Interviewer: The target is the flagellar export protein FliJ from Hyphomonadaceae.

Target sequence: MIEPNEIVPKLLDLKHQNQVRQLSAVMAEIRLIERKQKELVEERAKLDRESDGFARISLQNGYGRYLQARDQAFMEQVRALQDKAAEIQKSIKETMCSQSILRDDGAV

Starting nanobody, numbered sequentially along its chain: QVQLVESGGALVQPGGSLRLSCAASGFFVRLDVMRWYRQAPGKEREWVAGMDSDAGVISYEDSVKGRFTISRDDARNTVYLQMNSLKPEDTAVYYCNVPDGGDYWGQGTQVTVSS

Folding the sequences together gives this model.
Amino acid sequence: MIEPNEIVPKLLDLKHQNQVRQLSAVMAEIRLIERKQKELVEERAKLDRESDGFARISLQNGYGRYLQARDQAFMEQVRALQDKAAEIQKSIKETMCSQSILRDDGAV
Amino acid sequence: QVQLVESGGALVQPGGSLRLSCAASGFFVRLDVMRWYRQAPGKEREWVAGMDSDAGVISYEDSVKGRFTISRDDARNTVYLQMNSLKPEDTAVYYCNVPDGGDYWGQGTQVTVSS
Repeated sequence: MIEPNEIVPKLLDLKHQNQVRQLSAVMAEIRLIERKQKELVEERAKLDRESDGFARISLQNGYGRYLQARDQAFMEQVRALQDKAAEIQKSIKETMCSQSILRDDGAV
Repeated sequence: QVQLVESGGALVQPGGSLRLSCAASGFFVRLDVMRWYRQAPGKEREWVAGMDSDAGVISYEDSVKGRFTISRDDARNTVYLQMNSLKPEDTAVYYCNVPDGGDYWGQGTQVTVSS
């Protein structure tokens, strides 16, 4: 069995591991969306470079506005995920501070 | 590989309605983006509607806004295009498209709006 004085440090270690895992998942989601944004920018640039009939119809019928709406939605998703990452990073700093306090108590 | 099969195209009178279906089969791939295009004889293909589950965006080209509605059934991997208030200028072959994973297209379904 775990000694009573070892329970809190082990619970803090598990909390820290979970927080790091959550942050990693959020950062991976940001990278996925940013890759989609890069592809969207290239799709827009291709329409501007090409003068074929599809490109001209696409710029006139609202397809360009559709791509802009898609990009705007991705920008909002990234902002929300960045806020979530910042909250998790703040919580990690608090957990690490608590871990450090317990190590100092045990160093005597 | 993904295979796309459109169905539901028909001959209808102006003012009529049709519902097109696009069934996706093959690999079990999450289809985040599904789009409808159309091509009239002698004209360039044009985008009609898009449903982007990853971005949470549903959008329509200007001439079909308020008349066409895109929807999907994830359990059946099927996208629908409900077309109301059909006009002769809507006459075309309608294609569904999945741009991710290789830019997949169906064979198309003919919609004809004529008196």

All structures, and all verdicts on whether binding rises, falls or holds, are computed rather than measured.

My colleague thinks the binder's V33T variant binds more poorly than the starting design. Is that true?

Designer: Yes, it is predicted to bind far more poorly. Binder V33, in CDR1, only grazes target Y66 and R70, yet with threonine no reliable binding pose emerges. A hydroxyl may be unwelcome where a methyl was, though such light contacts hardly explain so large a loss.

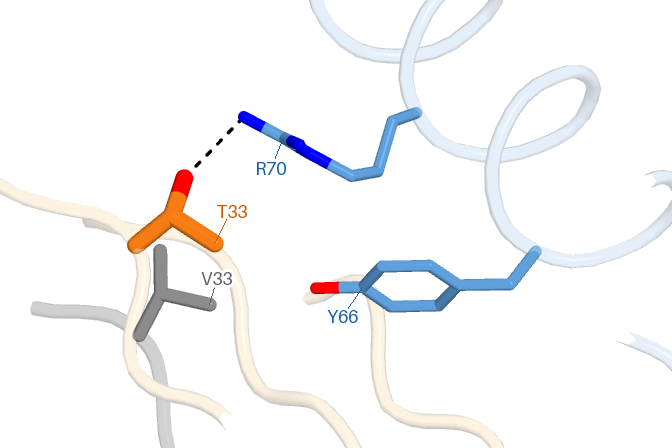
V33T near target Y66 and R70, with the old side chain gray, the new one orange and target residues blue. Dashes in these pictures mark polar contacts in a single prediction; the text follows the consensus of the predictions, so the two can differ.

Interviewer: Does the S59L+D100E variant hold on to the target more tightly?

Designer: By prediction, yes, and it becomes the running best. In the binder's CDR2, L59 rests against target Y66 as serine did, and a larger nonpolar side chain plausibly suits that ring. Position 100, in CDR3, has no consistent target contact with either acid. Neither substitution can be credited alone.

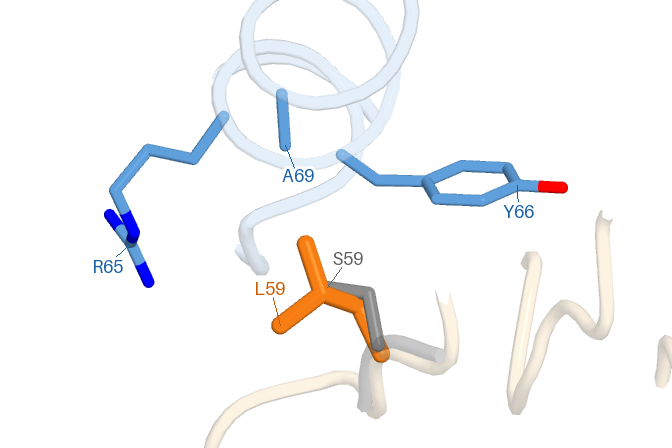
S59L beside target R65, Y66 and A69.

Interviewer: Say we engineer A55L+L59S into that binder. Gain, loss, or no real change?

Designer: A predicted loss. Binder A55, in CDR2, lies against target R70 and F74, and leucine also reaches A73 and Q77. It may crowd its neighbors: binder D52 stops packing against target R70, and binder D54 loses target K36 and F74. Restoring serine at 59, still against target Y66, may also contribute.

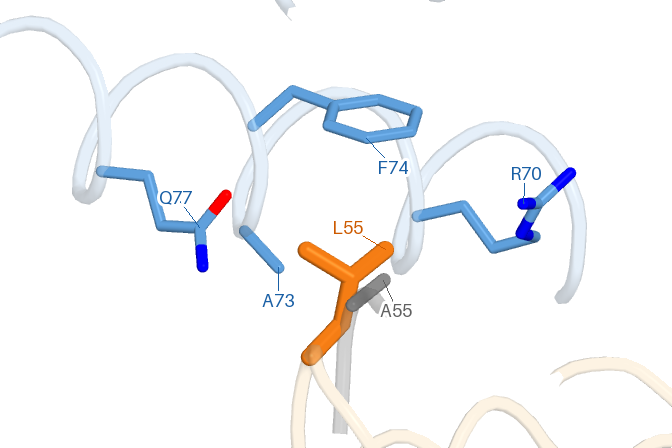
A55L among target R70, A73, F74 and Q77.

Interviewer: How does R35I+L59F change affinity?

Designer: It lowers the predicted affinity sharply. Binder R35, in CDR1, forms a salt bridge with target E43 and a hydrogen bond to Y63. Isoleucine can make neither, and simply rests against target G62 and Y63. Binder F59 touches target R65 as well as Y66, but the pose shifts, and framework W47 loses its contacts with target N61, Y63 and Y66. The missing charge is a likely contributor.

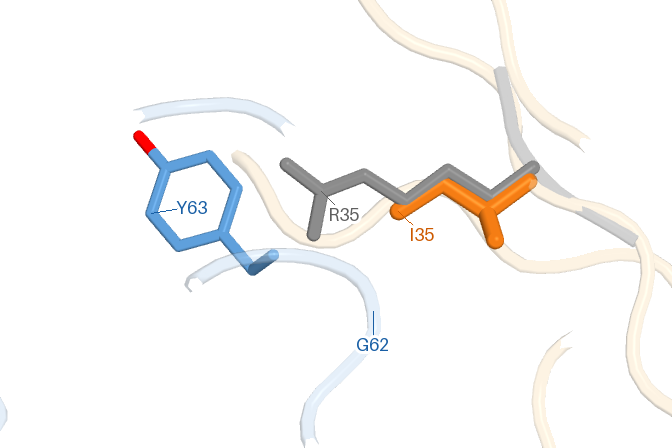
R35I near target G62 and Y63, with the old binder laid onto the new pose.

Interviewer: Is binding worse or better with G50L+D54F?

Designer: Far worse in the prediction, with no dependable pose. In CDR2, binder G50 just brushes target Y66, while binder D54 pairs with target K36, lies against F74 and makes a backbone hydrogen bond to Q77. Both substitutions add bulk and one removes a charge, so either could be responsible.

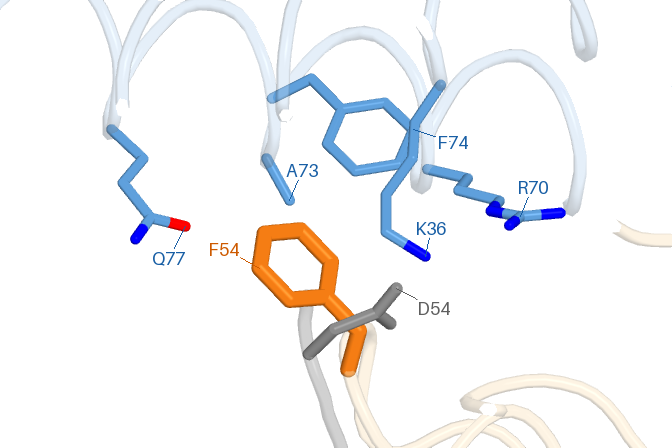
D54F with target K36, R70, F74 and Q77.

Interviewer: Imagine a binder differing from the running best only by V33T+D52E. How would its affinity compare?

Designer: Its expected affinity is much lower, and it finds no convincing placement. Binder D52, in CDR2, forms a salt bridge with target R70, and glutamate would carry that charge farther out. But V33T was already damaging alone, so this says little about D52E.

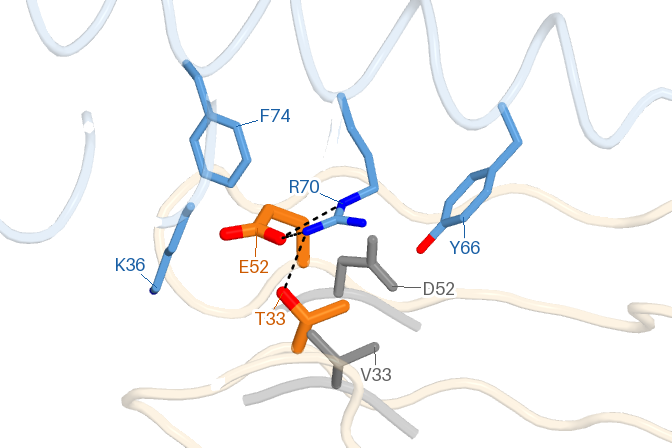
D52E and V33T with target K36, Y66, R70 and F74.

Interviewer: My colleague suspects V33G+A55L binds more poorly than the running best. Do you agree?

Designer: Yes, predicted binding is weaker. Glycine at binder position 33 gives up a faint contact with target Y66. Binder L55 trades target R70 for A73 and Q77 while keeping F74, and neighboring binder D54 loses target K36, F74 and Q77. Again, bulk at 55 accompanies disruption at 54.

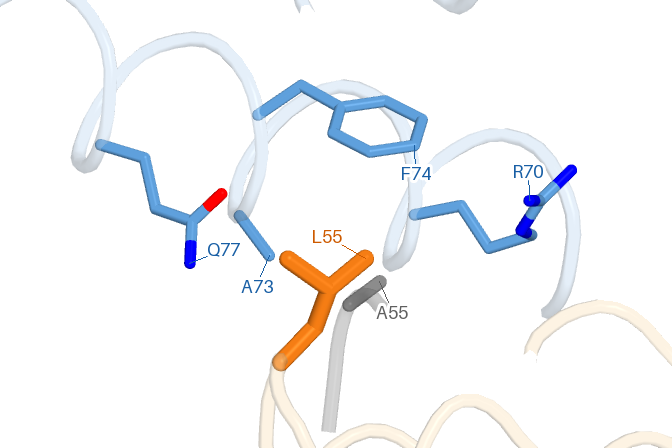
A55L beside target R70, A73, F74 and Q77.

Interviewer: Does the R35K variant grip the target more tightly?

Designer: Yes, its modelled grip tightens, and it becomes the running best. Binder K35 keeps the salt bridge to target E43, the hydrogen bond to Y63 and the packing against Y66, and now also lies against Y63. The slimmer lysine probably fits better beside the tyrosines while supplying the same charge.

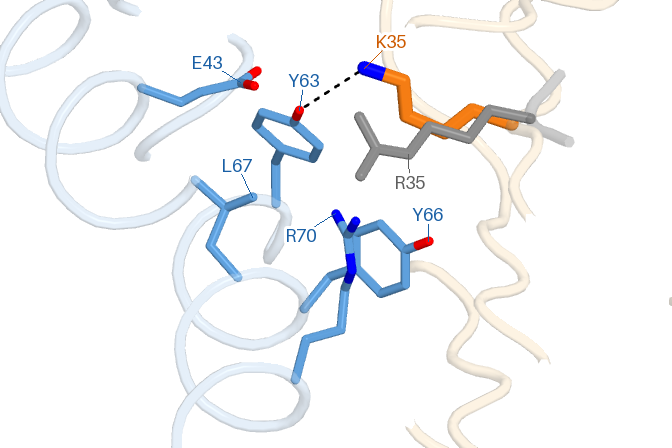
R35K with target E43, Y63 and Y66.

Interviewer: Suppose we introduce D52E alone. Gain, loss, or no real change?

Designer: A large predicted loss. Binder E52 retains the salt bridge and packing with target R70 and adds F74, while binder A55 loses its contact with target R70. These contacts don't account for the size of the drop. Since the charge is unchanged, I infer that side-chain length matters here.

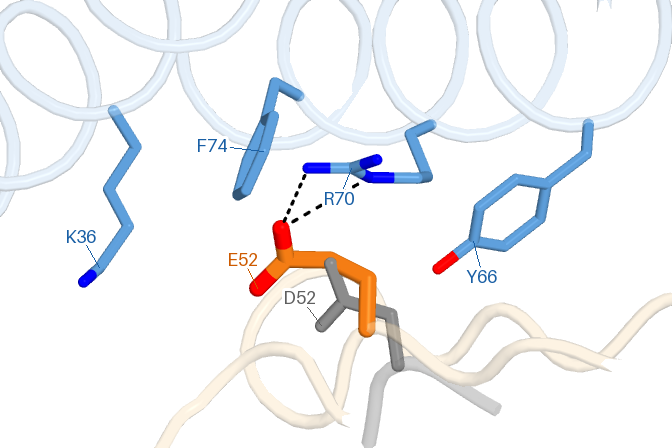
D52E near target K36, Y66, R70 and F74.

Interviewer: What does G50L by itself do to affinity?

Designer: It greatly lowers the computed affinity and leaves no trustworthy pose. Binder G50 sits at the edge of contact with target Y66. Having no side chain probably leaves room for that ring, room which leucine would take up.

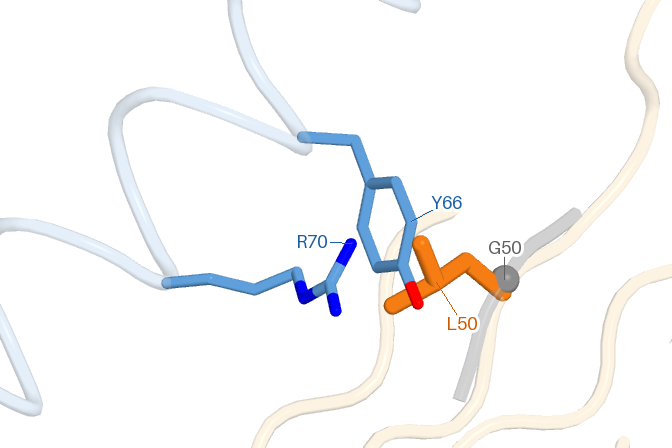
G50L near target Y66 and R70, with the variant laid onto the earlier design's pose.

Interviewer: Is binding better or worse with D52L+D54W?

Designer: It is predicted to be much worse, without a settled pose. The binder's D52 and D54 pair with target R70 and K36 respectively, and these bulky, uncharged replacements can form neither salt bridge. Lost charge and added size can't be separated here.

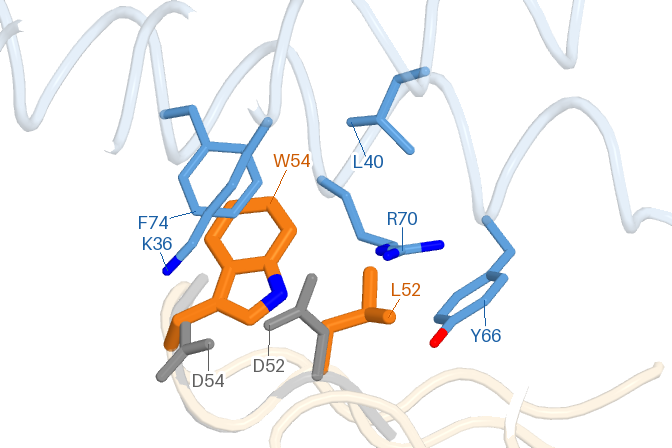
D54W and D52L near target K36, R70 and F74, with the variant laid onto the earlier design's pose.

Interviewer: Picture the running best with only K35I+D54F changed. How would its affinity compare?

Designer: Far lower, by prediction, and its placement is uncertain. Isoleucine cannot reproduce binder K35's polar bonds to target E43 and Y63, and phenylalanine cannot pair with target K36 as binder D54 does. Both replacements appeared in earlier losses, but neither appeared alone.

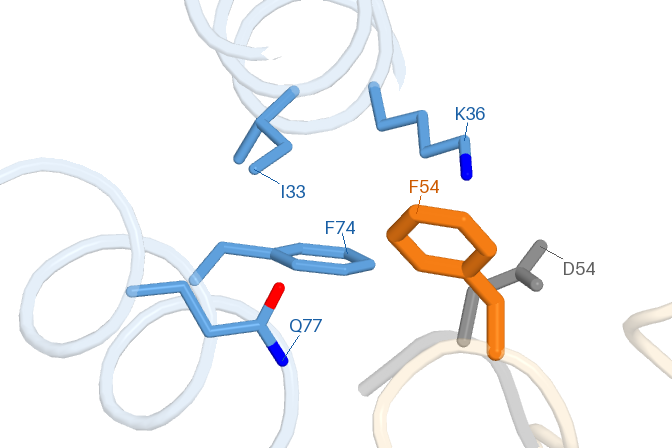
D54F near target I33, K36, F74 and Q77, with the variant laid onto the earlier design's pose.

Interviewer: My colleague expects D54V+L59M to bind more poorly than the running best. What is your opinion?

Designer: It is predicted to bind more strongly, and becomes the running best. Binder V54 replaces the salt bridge to target K36 with packing, and keeps F74 and the backbone hydrogen bond to Q77. Flexible binder M59 reaches target R65 as well as Y66.

CDR3 also engages: binder E100 pairs with target K36 and touches E39, while binder P99 meets target E43. A charge at 54 therefore seems dispensable, perhaps because E100 takes over, though the two substitutions can't be credited separately.

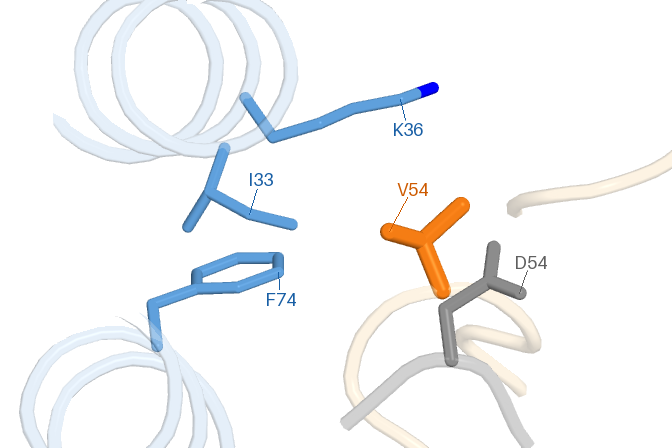
D54V beside target I33, K36 and F74.

Interviewer: Does the D32Y+A55I variant hold on more tightly?

Designer: Seemingly not; its predicted grip loosens greatly. Binder position 32, in CDR1, only skims target K36 with either residue. Binder I55 adds target A73 to R70 and F74, but binder V54 loses its backbone hydrogen bond and binder K35 stops packing against target Y63 and Y66. Extra bulk at either position may unsettle the fit.

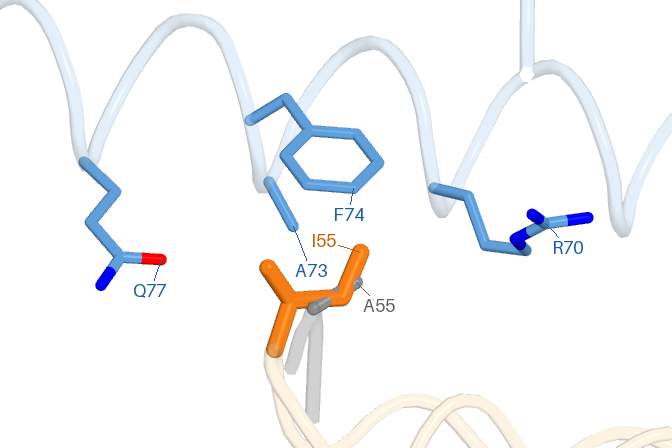
A55I among target R70, A73, F74 and Q77.

Interviewer: Say we build in M34V+K35V. Gain, loss, or no real change?

Designer: A heavy computed loss. Binder position 34 gives up its slight contact with target Y66. Binder V35 loses target E43, Y63 and Y66, and lies against I7 in a different pose altogether. That fits the idea that a long, positive side chain at 35 anchors the binder, although M34V may contribute.

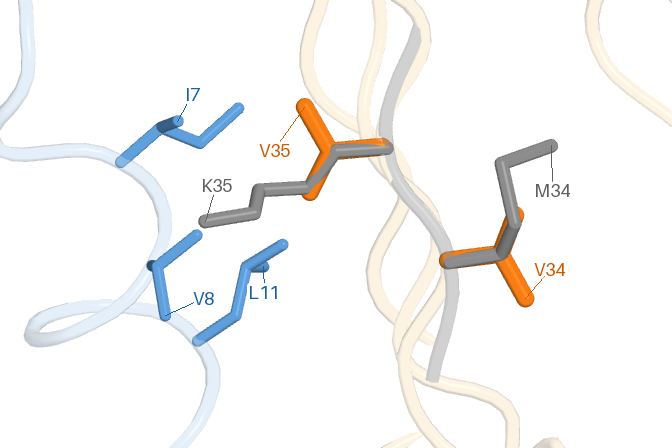
K35V and M34V near target I7, V8 and L11, with the old binder laid onto the new pose.

Interviewer: How does A55I+D103G affect affinity?

Designer: It lowers the expected affinity. Binder D103, in CDR3, lies against target K46 and forms a salt bridge with it, and glycine forfeits both. Binder I55 again gains target A73, while binder V54 loses target K36, F74 and Q77. Either the missing ion pair or crowding in CDR2 could explain it.

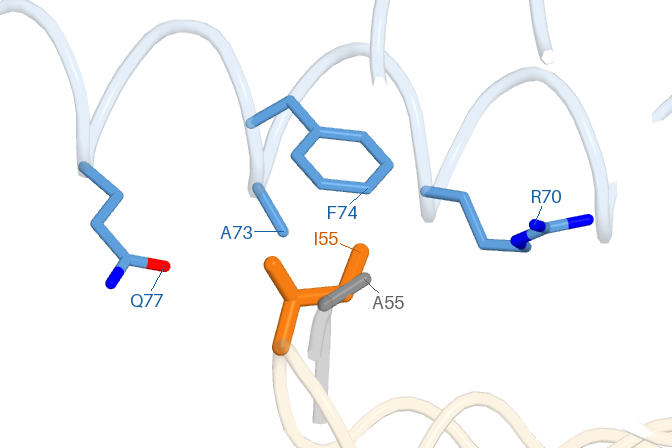
A55I with target R70, A73, F74 and Q77.

Interviewer: Is binding worse or better with M59W+E100V?

Designer: Far worse as modelled, with no credible pose. Tryptophan may be too large for binder M59's place against target R65 and Y66, and valine cannot keep binder E100's salt bridge to target K36. Their separate effects are unknown.

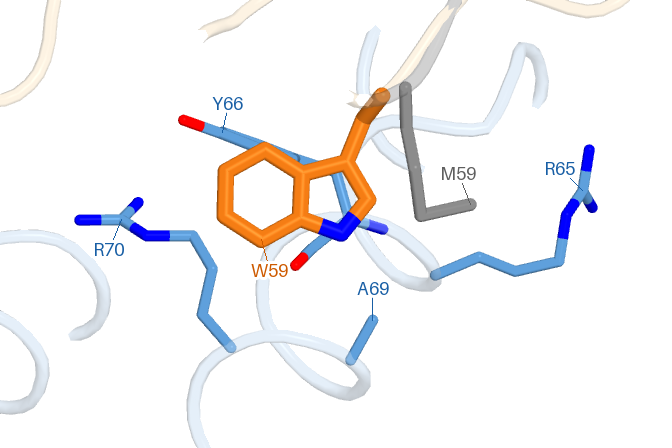
M59W near target R65, Y66, A69 and R70, with the variant laid onto the earlier design's pose.

Interviewer: Imagine changing only M51Y+E100Y in the running best. How would affinity compare?

Designer: Predicted affinity is comparable, so the running best stays. Binder position 51, in CDR2, bonds to target Y66 through its backbone, which tyrosine preserves. Binder Y100 swaps the salt bridge with target K36 for a hydrogen bond and still touches E39. Binder R30 gains a salt bridge to target E39 but nears positive target R35 and K36, while binder K35 and P99 lose some packing. These changes may roughly cancel.

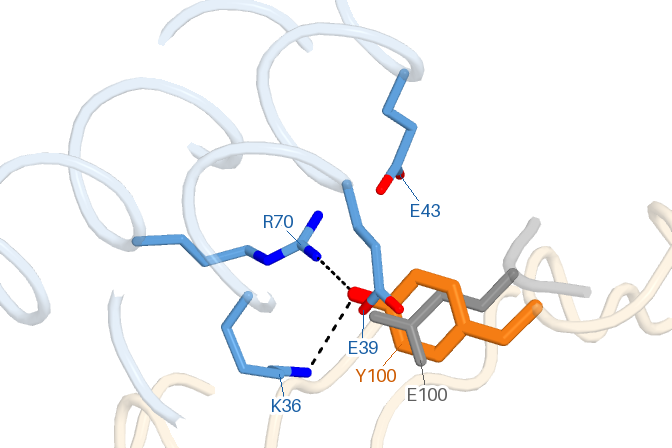
E100Y with target K36, E39, E43 and R70.

Interviewer: Which design is best overall?

Designer: The one carrying R35K+D54V+S59M+D100E, which is predicted to bind far better than the start, with a confidently modelled interface.

Final sequence: QVQLVESGGALVQPGGSLRLSCAASGFFVRLDVMKWYRQAPGKEREWVAGMDSVAGVIMYEDSVKGRFTISRDDARNTVYLQMNSLKPEDTAVYYCNVPEGGDYWGQGTQVTVSS

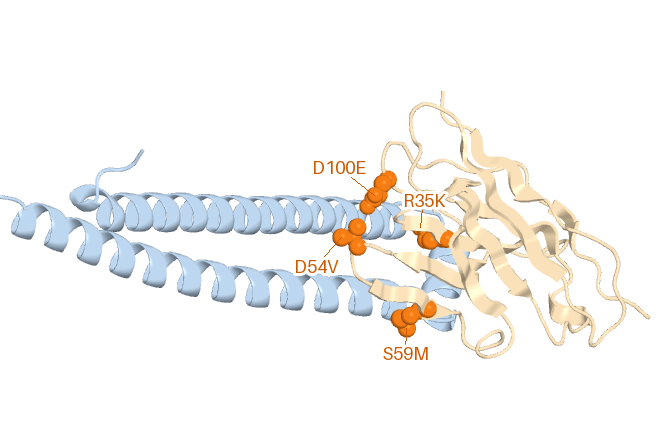
The whole final complex, with the target pale blue, the binder pale orange and side chains that differ from the start as orange spheres.

Interviewer: What does this target want from a binder?

Designer: The predictions favor close packing around target Y63, Y66 and F74, with complementary charges nearby. On the binder, that means a positive residue at 35, preferably lysine, for target E43, a short aspartate at 52 for target R70, and glycine at 50 beside target Y66. Compact valine at 54 and flexible methionine at 59 do well together, and V33 and A55 are best kept.

In CDR3, binder D103 pairs with target K46, and position 100 appears to accept glutamate or tyrosine as a polar partner for target K36. The framework contributes too, though no variant alters it: binder Y37, E44, W47, E61 and D62 cover the target stretch from G53 to Y66.

The predictions most clearly disfavor V33T, G50L and D52E, each costly alone. Paired substitutions also argue, less directly, against nonpolar residues at 35, larger ones at 55, and aromatic rings at 54 or 59. At this site, a bigger side chain often gains contacts while its neighbors lose theirs.